# Antibody edits at an acidic turn of a HicB-like antitoxin

An aspartate at the tip of a turn between two strands, the last of three consecutive acidic residues, is the most distinctive feature of this site. The target is a HicB-like antitoxin domain-containing protein, and the binder is an antibody Fv. All structures and binding changes described here are computed predictions, not measurements.

Target sequence: MEDTKKFAITLEQDEDGFIVASVPALPGCHSQGRNEEEAIANIREAIRGYIASMLRHGEPIPSITEVREVEVAV

Starting design: VH: QVQLVESGGGVVKPGGSLRVSCVVSGFTFSKYWMHWVRQAPGKGLEWVSSINSNGSKTNYAESVKGRFTISRDNAKNSLYLQMNSLRAEDTAVYYCARRKYDEETKSPSQPWGQGTLVTVSS VL: QAVVTQPPSVSGAPGQRVIISCTGSGSNSGGHRIFHWYQQLPGTAPKLLIYGNDDRPSGVPDRFSGSKSGTSASLAITGLQAEDEADYYCQSREILKNSVFGGGTKLTVL

In silico complex, binder last:
């Protein structure tokens, strides 16, 4: 059985029409793709590299319990 | 057919203001980031500003930040650049552009307008 | 914001291959960089040749090709024709940053 961890990501379209994926729990962890599917595949690889670096430096890996959405009148 | 038509260029004194506009047709304007790019006479291209599809995010070149304001009106298929505190180095042809090429229209290139000339001269 | 440099001019005879470089400076250790290429014929607006490093839009001849290596990019033109005489610009952008144009390269067809 493989150990897996969950990370929240954000997706947004950039000015070239690429989808940018970012990981709030891992500052500076970004990737992009020509579509959402590609961006998600690429952010998995970016997370793996980021985590490998954290482990080499003895840093704790962030954990999330739950991702929630909240409506706010603006 | 995709068209981008710039207007509003002219001659203005240093320190003055001018607004250039771009009217778009032939694609769903509200889906795309839009850009202003300028070219001084005899010089190369310079990216000036960009705005996302709903106008919530704007970016500016350092040379124009604080003086220029990009905006859009999706109901009118129009892009704007308000230029304040104009300087001689702002003299250029101003192009309206969509950077992402459009798979829906099968266009062979990113559409650019033909440009509008802004001359800042005393 | 990254700076990119192009040679001011290149030349070639009809039928030959030319390469136009777009050389990046600064750091690229943690970022993705994308490049676009544009052709500008005299008195006209620029036209997209290469999008996203190596993607050639429909209607652009396959003798135009783009490639990327690290912080730099290249536009290759094979089978050079007289109508290829123009100015060529690269535009570079790092992820989450603003774009920048190179200074342009004038291609002369001998």
């Amino acid at each position: 059985m493989e150990d897996t961890k969950k990370f929240a990501i954000t997706l947004e379209q950039d000015e070239d029409g690429f989808i940018v994926a970012s990981v709030p729990a891992l500052p500076g962890c970004h990737s992009q793709g020509r579509n959402e599917e590609e961006a998600i595949a690429n952010i998995r690889e970016a997370i793996r590299g980021y985590i490998a670096s954290m482990l080499r430096h003895g840093e704790p890996i962030p954990s999330i319990t739950e991702v929630r959405e909240v409506e706010v009148a603006v | 057919q995709v068209q981008l038509v710039e207007s509003g260029g002219g001659v203005v004194k240093p320190g003055g203001s001018l607004r250039v506009s771009c009217v778009v047709s032939g694609f769903t304007f509200s889906k795309y980031w839009m850009h202003w790019v300028r070219q001084a006479p005899g010089k190369g291209l310079e990216w000036v500003s960009s705005i996302n599809s709903n106008g919530s995010k704007t970016n500016y070149a350092e040379s124009v930040k604080g003086r220029f304001t990009i905006s859009r009106d999706n109901a009118k298929n129009s892009l704007y650049l308000q230029m304040n505190s104009l300087r001689a180095e702002d003299t250029a042809v101003y192009y309206c552009a969509r950077r992402k090429y459009d798979e829906e229209t099968k266009s062979p290139s990113q559409p650019w307008g033909q440009g509008t000339l802004v001359t800042v001269s005393s | 914001q990254a700076v990119v440099t192009q040679p001011p001019s290149v030349s070639g005879a009809p039928g030959q291959r030319v390469i136009i470089s777009c050389t990046g400076s600064g750091s690229n250790s943690g970022g993705h960089r994308i490049f676009h290429w544009y052709q500008q014929l005299p008195g006209t607006a620029p036209k997209l040749l290469i999008y996203g490093n190596d993607d050639r839009p429909s209607g652009v001849p396959d003798r135009f090709s783009g490639s990327k290596s690290g912080t730099s990019a290249s536009l290759a033109i094979t089978g050079l024709q007289a109508e290829d005489e123009a100015d060529y610009y690269c535009q570079s952008r790092e992820i989450l940053k603003n774009s920048v144009f190179g200074g342009g390269t004038k291609l002369t067809v001998l």

Binder residues are marked VH or VL and numbered sequentially along each chain, not by an antibody scheme. At the start, target D14, E15 and D16 face a pocket that includes VH W33, VH R99, VL H36 and VL R93. Beside it, VL I95 and L96 cover the strand surface at target V20 and H30. Each step is compared with the incumbent, the best design so far.

## CDR-L3 and the acidic turn

Step 1 makes VL N98Y, replacing an asparagine that only grazes target E15. Computed binding goes down. The variant has no reliable pose, so the cause is uncertain, although a ring may be too bulky here.

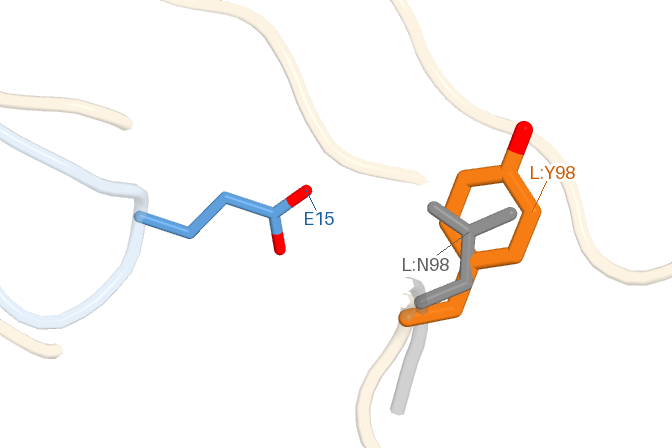
VL N98Y is shown near target E15, with the old side chain in gray, the new one in orange and the target in blue. In every panel, a dashed line is a polar contact in that particular model; only those that persist from model to model count as bonds in the text.

Step 2, VL R93I, replaces an arginine that forms salt bridges with target D14, E15 and D16. Computed binding falls sharply. The variant cannot be placed with confidence, but isoleucine presumably leaves the clustered carboxylates short of a positive partner.

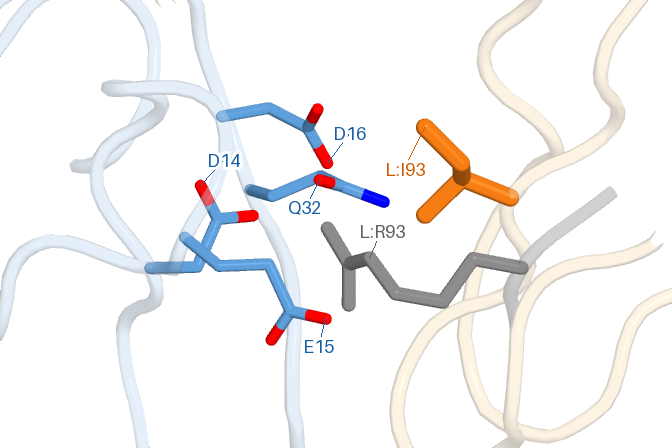
VL R93I is shown with target D14, E15, D16 and Q32.

## Around target D16 and F18

Step 3 combines VH R99K + VL I34R. The arginine, in CDR-H3, pairs with target E15 and D16, while the isoleucine, in CDR-L1, rests against target F18 and Q32. Computed binding goes up, and this design becomes the incumbent.

VH K99 keeps the salt bridge to target D16. VL R34 bridges to target D14 and D16, hydrogen-bonds to Q32 and still lies against F18. Arginine probably suits this spot because its long stem can cover a ring while its charged tip reaches the acids, though the step does not separate the two edits. New hydrogen bonds also join VH H35 and N59 to target E15, and the VL G31 backbone to target Q32.

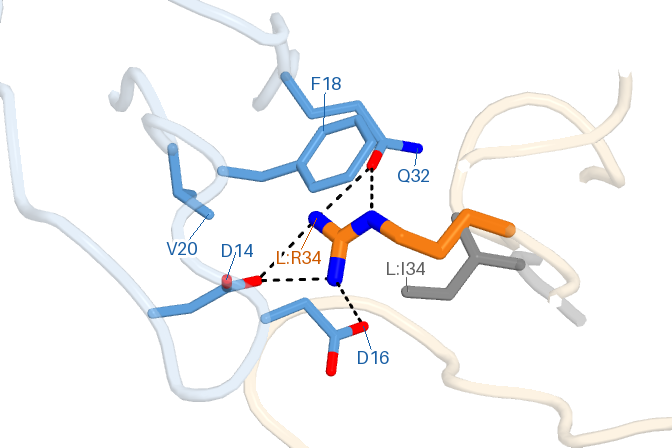
VL I34R is shown among target D14, D16, F18 and Q32.

Step 4 is VL Y51P, at a framework tyrosine that leans on target F18. The result is lower computed binding. Proline makes no lasting contact, and the links from VL G31 to target Q32 and from VL D54 to target R34 disappear. Both the missing ring and a disturbed backbone may contribute.

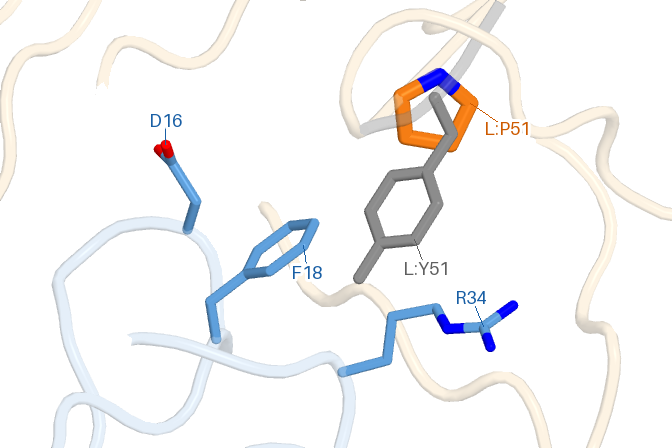
VL Y51P is shown with target D16, F18 and R34.

## The pocket between VH and VL

Step 5 makes VH W33Y + VH K99L + VL R34I + VL D55E. The CDR-H1 tryptophan lies against target D14 and E15 and hydrogen-bonds to the D14 backbone. The lysine and arginine engage the acidic turn, and the CDR-L2 aspartate pairs with target R34. Computed binding drops steeply. No dependable pose emerges; removing two positive charges beside the turn is a plausible cause, but no single edit can be blamed.

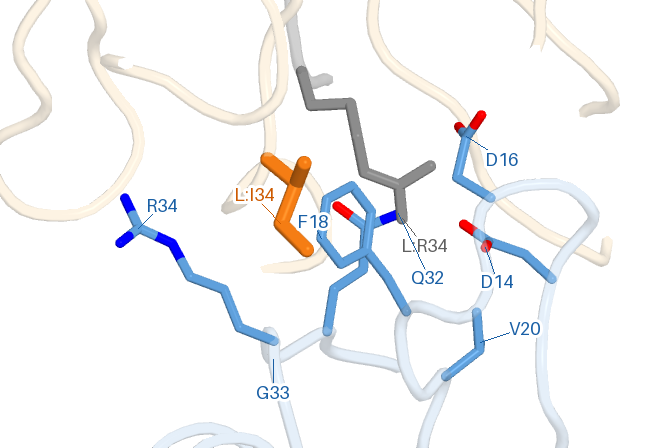
VL R34I is shown with target D14, D16, F18, Q32 and their neighbours.

Step 6 applies VH S50T + VL R34H + VL H36Y + VL D55S. In the incumbent, VH S50 hydrogen-bonds to target E15 and VL H36 to target D16, while VL R34 and D55 make the salt bridges already described. Computed binding goes down by a large margin.

VL Y36 preserves the bond to target D16, but VH T50 hardly reaches target E15, VL H34 touches only target F18, and VL S55 loses contact. Histidine is shorter than arginine and mostly neutral, so it probably cannot serve the acids, though that is one loss among several.

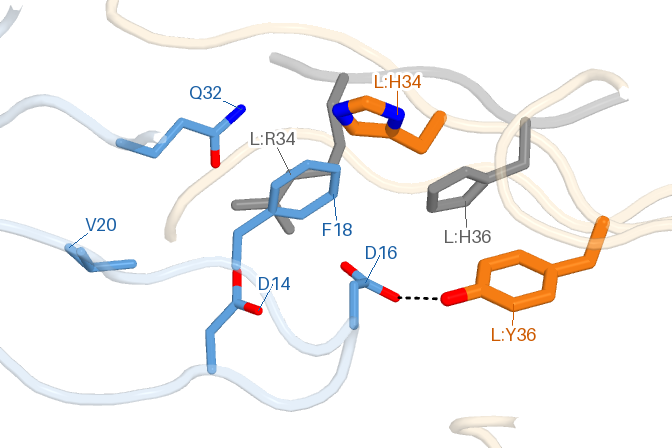
VL R34H + VL H36Y is shown with target D14, D16, F18 and Q32.

Step 7 makes VL R34G alone, removing the side chain that spans target D14, D16, F18 and Q32. A large fall in computed binding follows. There is no trustworthy pose, but this single edit shows that the incumbent depends on the arginine. Lost charge, lost packing and a looser loop could all play a part.

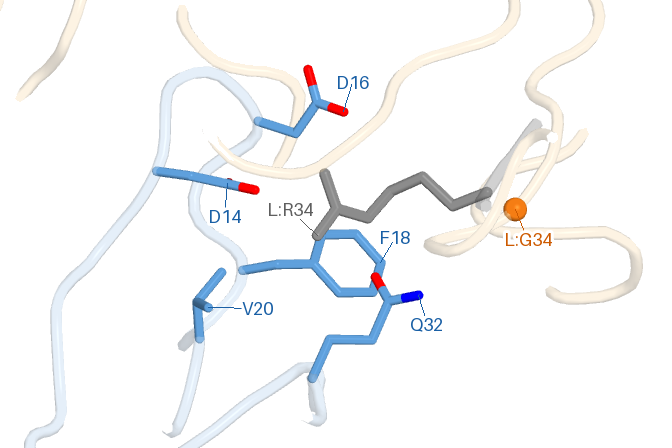
VL R34G is laid onto the earlier design's pose, with target D14, D16, F18 and Q32 drawn.

Step 8 brings together VH W33F + VH K99L + VH K100Y + VL R34I. VH K100 merely brushes target D16, whereas the other three residues hold the turn directly. Computed binding goes down.

VH F33 lies along target Q13 to E15, VH L99 touches target D16, and VH Y100 makes only faint contact. VL I34 returns to target F18 and Q32. New hydrogen bonds, including one from VH E103 to target N35, apparently do not make up for the lost salt bridges.

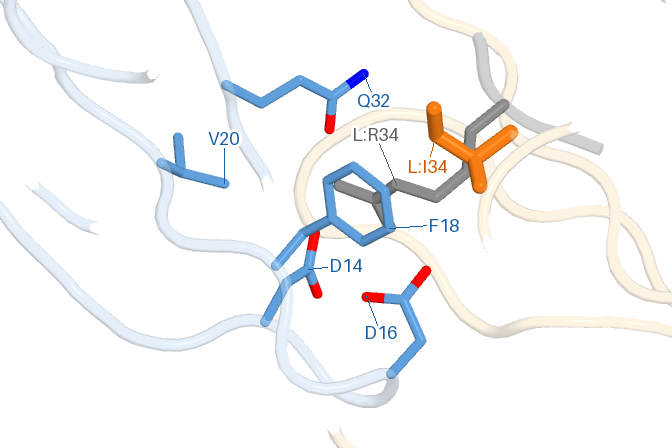
VL R34I is shown beside target D14, D16, F18, V20 and Q32.

Step 9 is VH S53T + VH K99R + VH K100Y + VL R34I. It reverses both step 3 edits at the turn, and also changes a serine with no steady contact and the lysine that brushes target D16. Computed binding declines.

VH R99 pairs with target D16, VH Y100 reaches target Q13, and VH T53 stays clear of the target. VL I34 touches target F18 and Q32 only. The result suggests that a positive charge at VH 99 cannot stand in for one at VL 34.

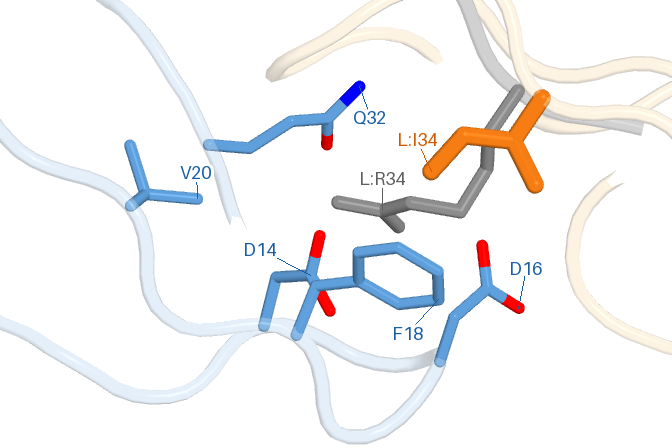
Target D14, D16, F18 and Q32 are drawn around VL R34I.

## CDR-L2 and the strand surface

Step 10, VL D55P, replaces the aspartate paired with target R34. Computed binding goes down. Proline finds no partner, and neighbouring VL D54 also loses its salt bridge to that arginine. This positive edge of the site seems to favor an acidic loop, although proline may also alter the loop's shape.

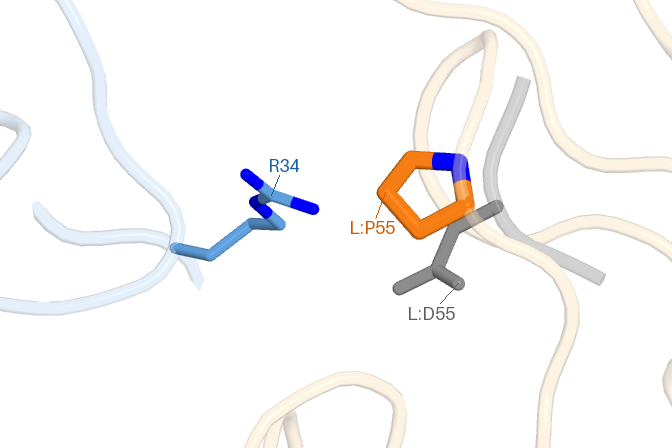
VL D55P is shown with target R34.

Step 11 makes VL D55E + VL I95Y, changing the same aspartate and an isoleucine that covers target V20, H30 and Q32. Together they lower computed binding. VL E55 retains the salt bridge, while VL Y95 touches target V20 and H30 but not Q32, and VL L96 loses target V20. A poorer fit of the larger ring is the likelier explanation, but neither edit is tested alone.

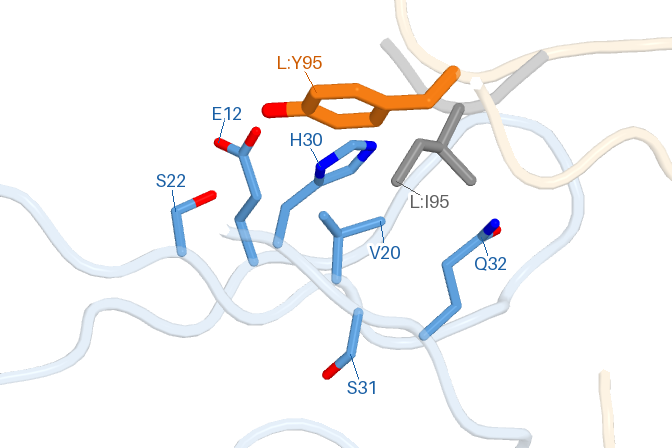
VL I95Y is shown over target V20, H30, S31 and Q32.

## CDR-H2 and target E15

Step 12 is VH N59D, at an asparagine that hydrogen-bonds to target E15. Computed binding is essentially unchanged, and the step 3 design remains the incumbent. The aspartate puts a like charge near target E15, which also loses its hydrogen bonds from VH H35 and S50. These contacts look unfavorable and do not explain the neutral result.

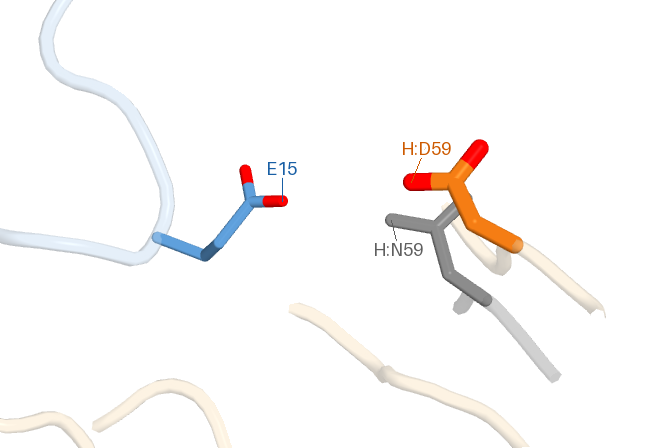
VH N59D is shown beside target E15.

## CDR-L1 and target Q32

Step 13 makes VL R33Y, at a residue that hydrogen-bonds to target Q32 through its backbone. Computed binding goes up, and the edit is carried forward. Tyrosine keeps the backbone bond, VL R34 now also presses against target Q32, and VH N59 loses its bond to target E15. The benefit may be indirect, through better seating of the loop or less repulsion between adjacent arginines.

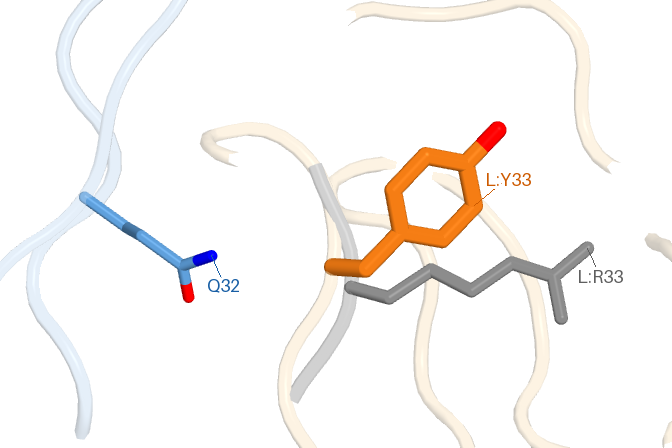
VL R33Y is shown with target Q32.

## CDR-H3 along the turn

Step 14, VH K100I, replaces a lysine that has no stable target contact in the new incumbent. Computed binding holds about level, and the edit is not kept. Isoleucine rests on target D16, VH Y101 meets target G17 and VH E103 bonds to target Q13, but VH K99 loses its salt bridge to target D16. The gains and the loss may cancel.

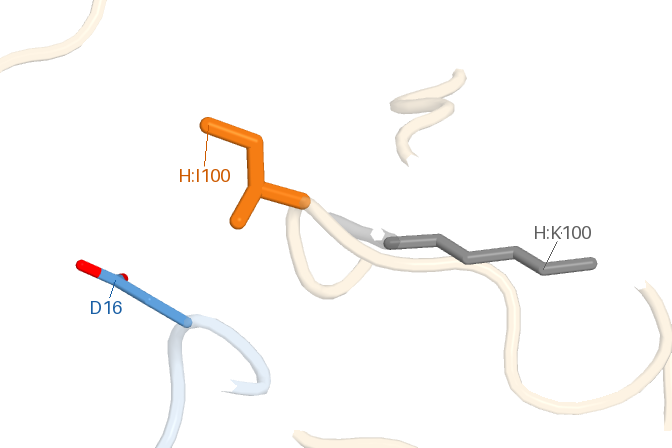
VH K100I is shown with target D16.

Step 15 combines VH S53T + VH K100I + VH P108G + VH S109P, at positions that all lack steady target contact. Computed binding rises, and the variant becomes the incumbent.

Of the new residues, only VH I100 engages the target, through a hydrogen bond between its backbone and that of D16. VH K99 trades its salt bridge for contacts with target Q13 and G17, and VL Y51 lets go of target D16 and F18. Since VH K100I alone is neutral, the glycine and shifted proline may reshape CDR-H3 to fit the turn, but their contribution is not isolated.

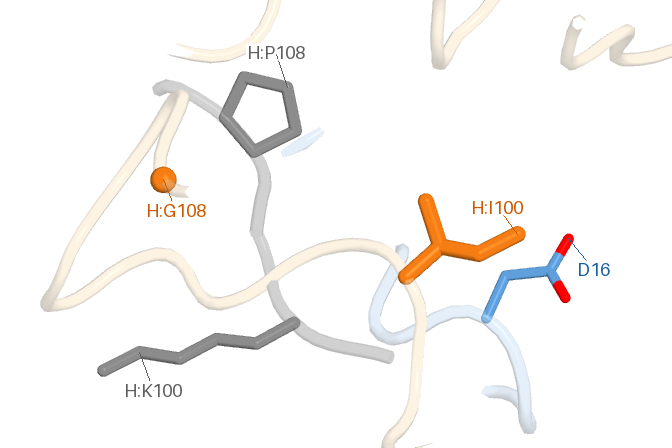
VH K100I + VH P108G is shown with target D16, the old binder laid onto the new pose.

## The whole interface

The step 15 design is the best overall, with computed binding far above the start and a confidently predicted interface. It carries VH S53T + R99K + K100I + P108G + S109P and VL R33Y + I34R.

Final design: VH: QVQLVESGGGVVKPGGSLRVSCVVSGFTFSKYWMHWVRQAPGKGLEWVSSINTNGSKTNYAESVKGRFTISRDNAKNSLYLQMNSLRAEDTAVYYCARKIYDEETKSGPQPWGQGTLVTVSS VL: QAVVTQPPSVSGAPGQRVIISCTGSGSNSGGHYRFHWYQQLPGTAPKLLIYGNDDRPSGVPDRFSGSKSGTSASLAITGLQAEDEADYYCQSREILKNSVFGGGTKLTVL

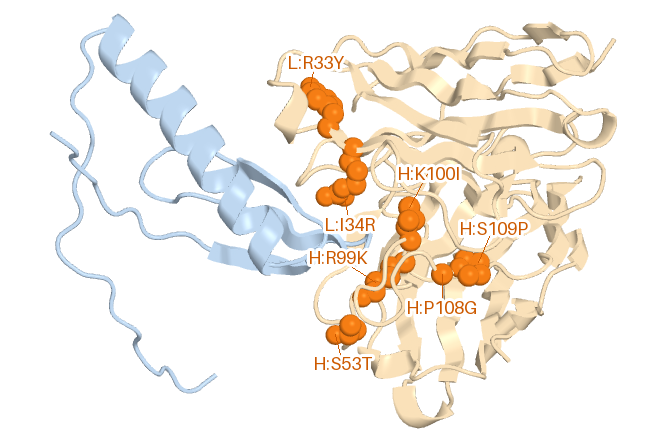
The final complex is shown with the target in pale blue, the binder in pale orange and side chains that differ from the start as orange spheres.

Above all, the predictions favor long, positive side chains facing target D14 to D16, with the clearest evidence for arginine at VL 34 and VL 93. Around them, VH W33 packs against the turn, and polar VH H35, VH S50 and VL H36 supply hydrogen bonds. CDR-H3 meets target D16 through the backbone of VH I100 and Y101, so its shape may matter as much as its charge.

Beyond the turn, the favored design has aliphatic side chains at VL 95 and 96 over target V20 and H30, an acid at VL 55 opposite target R34, and tyrosine at VL 33. The predictions argue against short or nonpolar replacements for the two key arginines, proline at VL 51 or 55, and tyrosine at VL 98 or, less certainly, VL 95.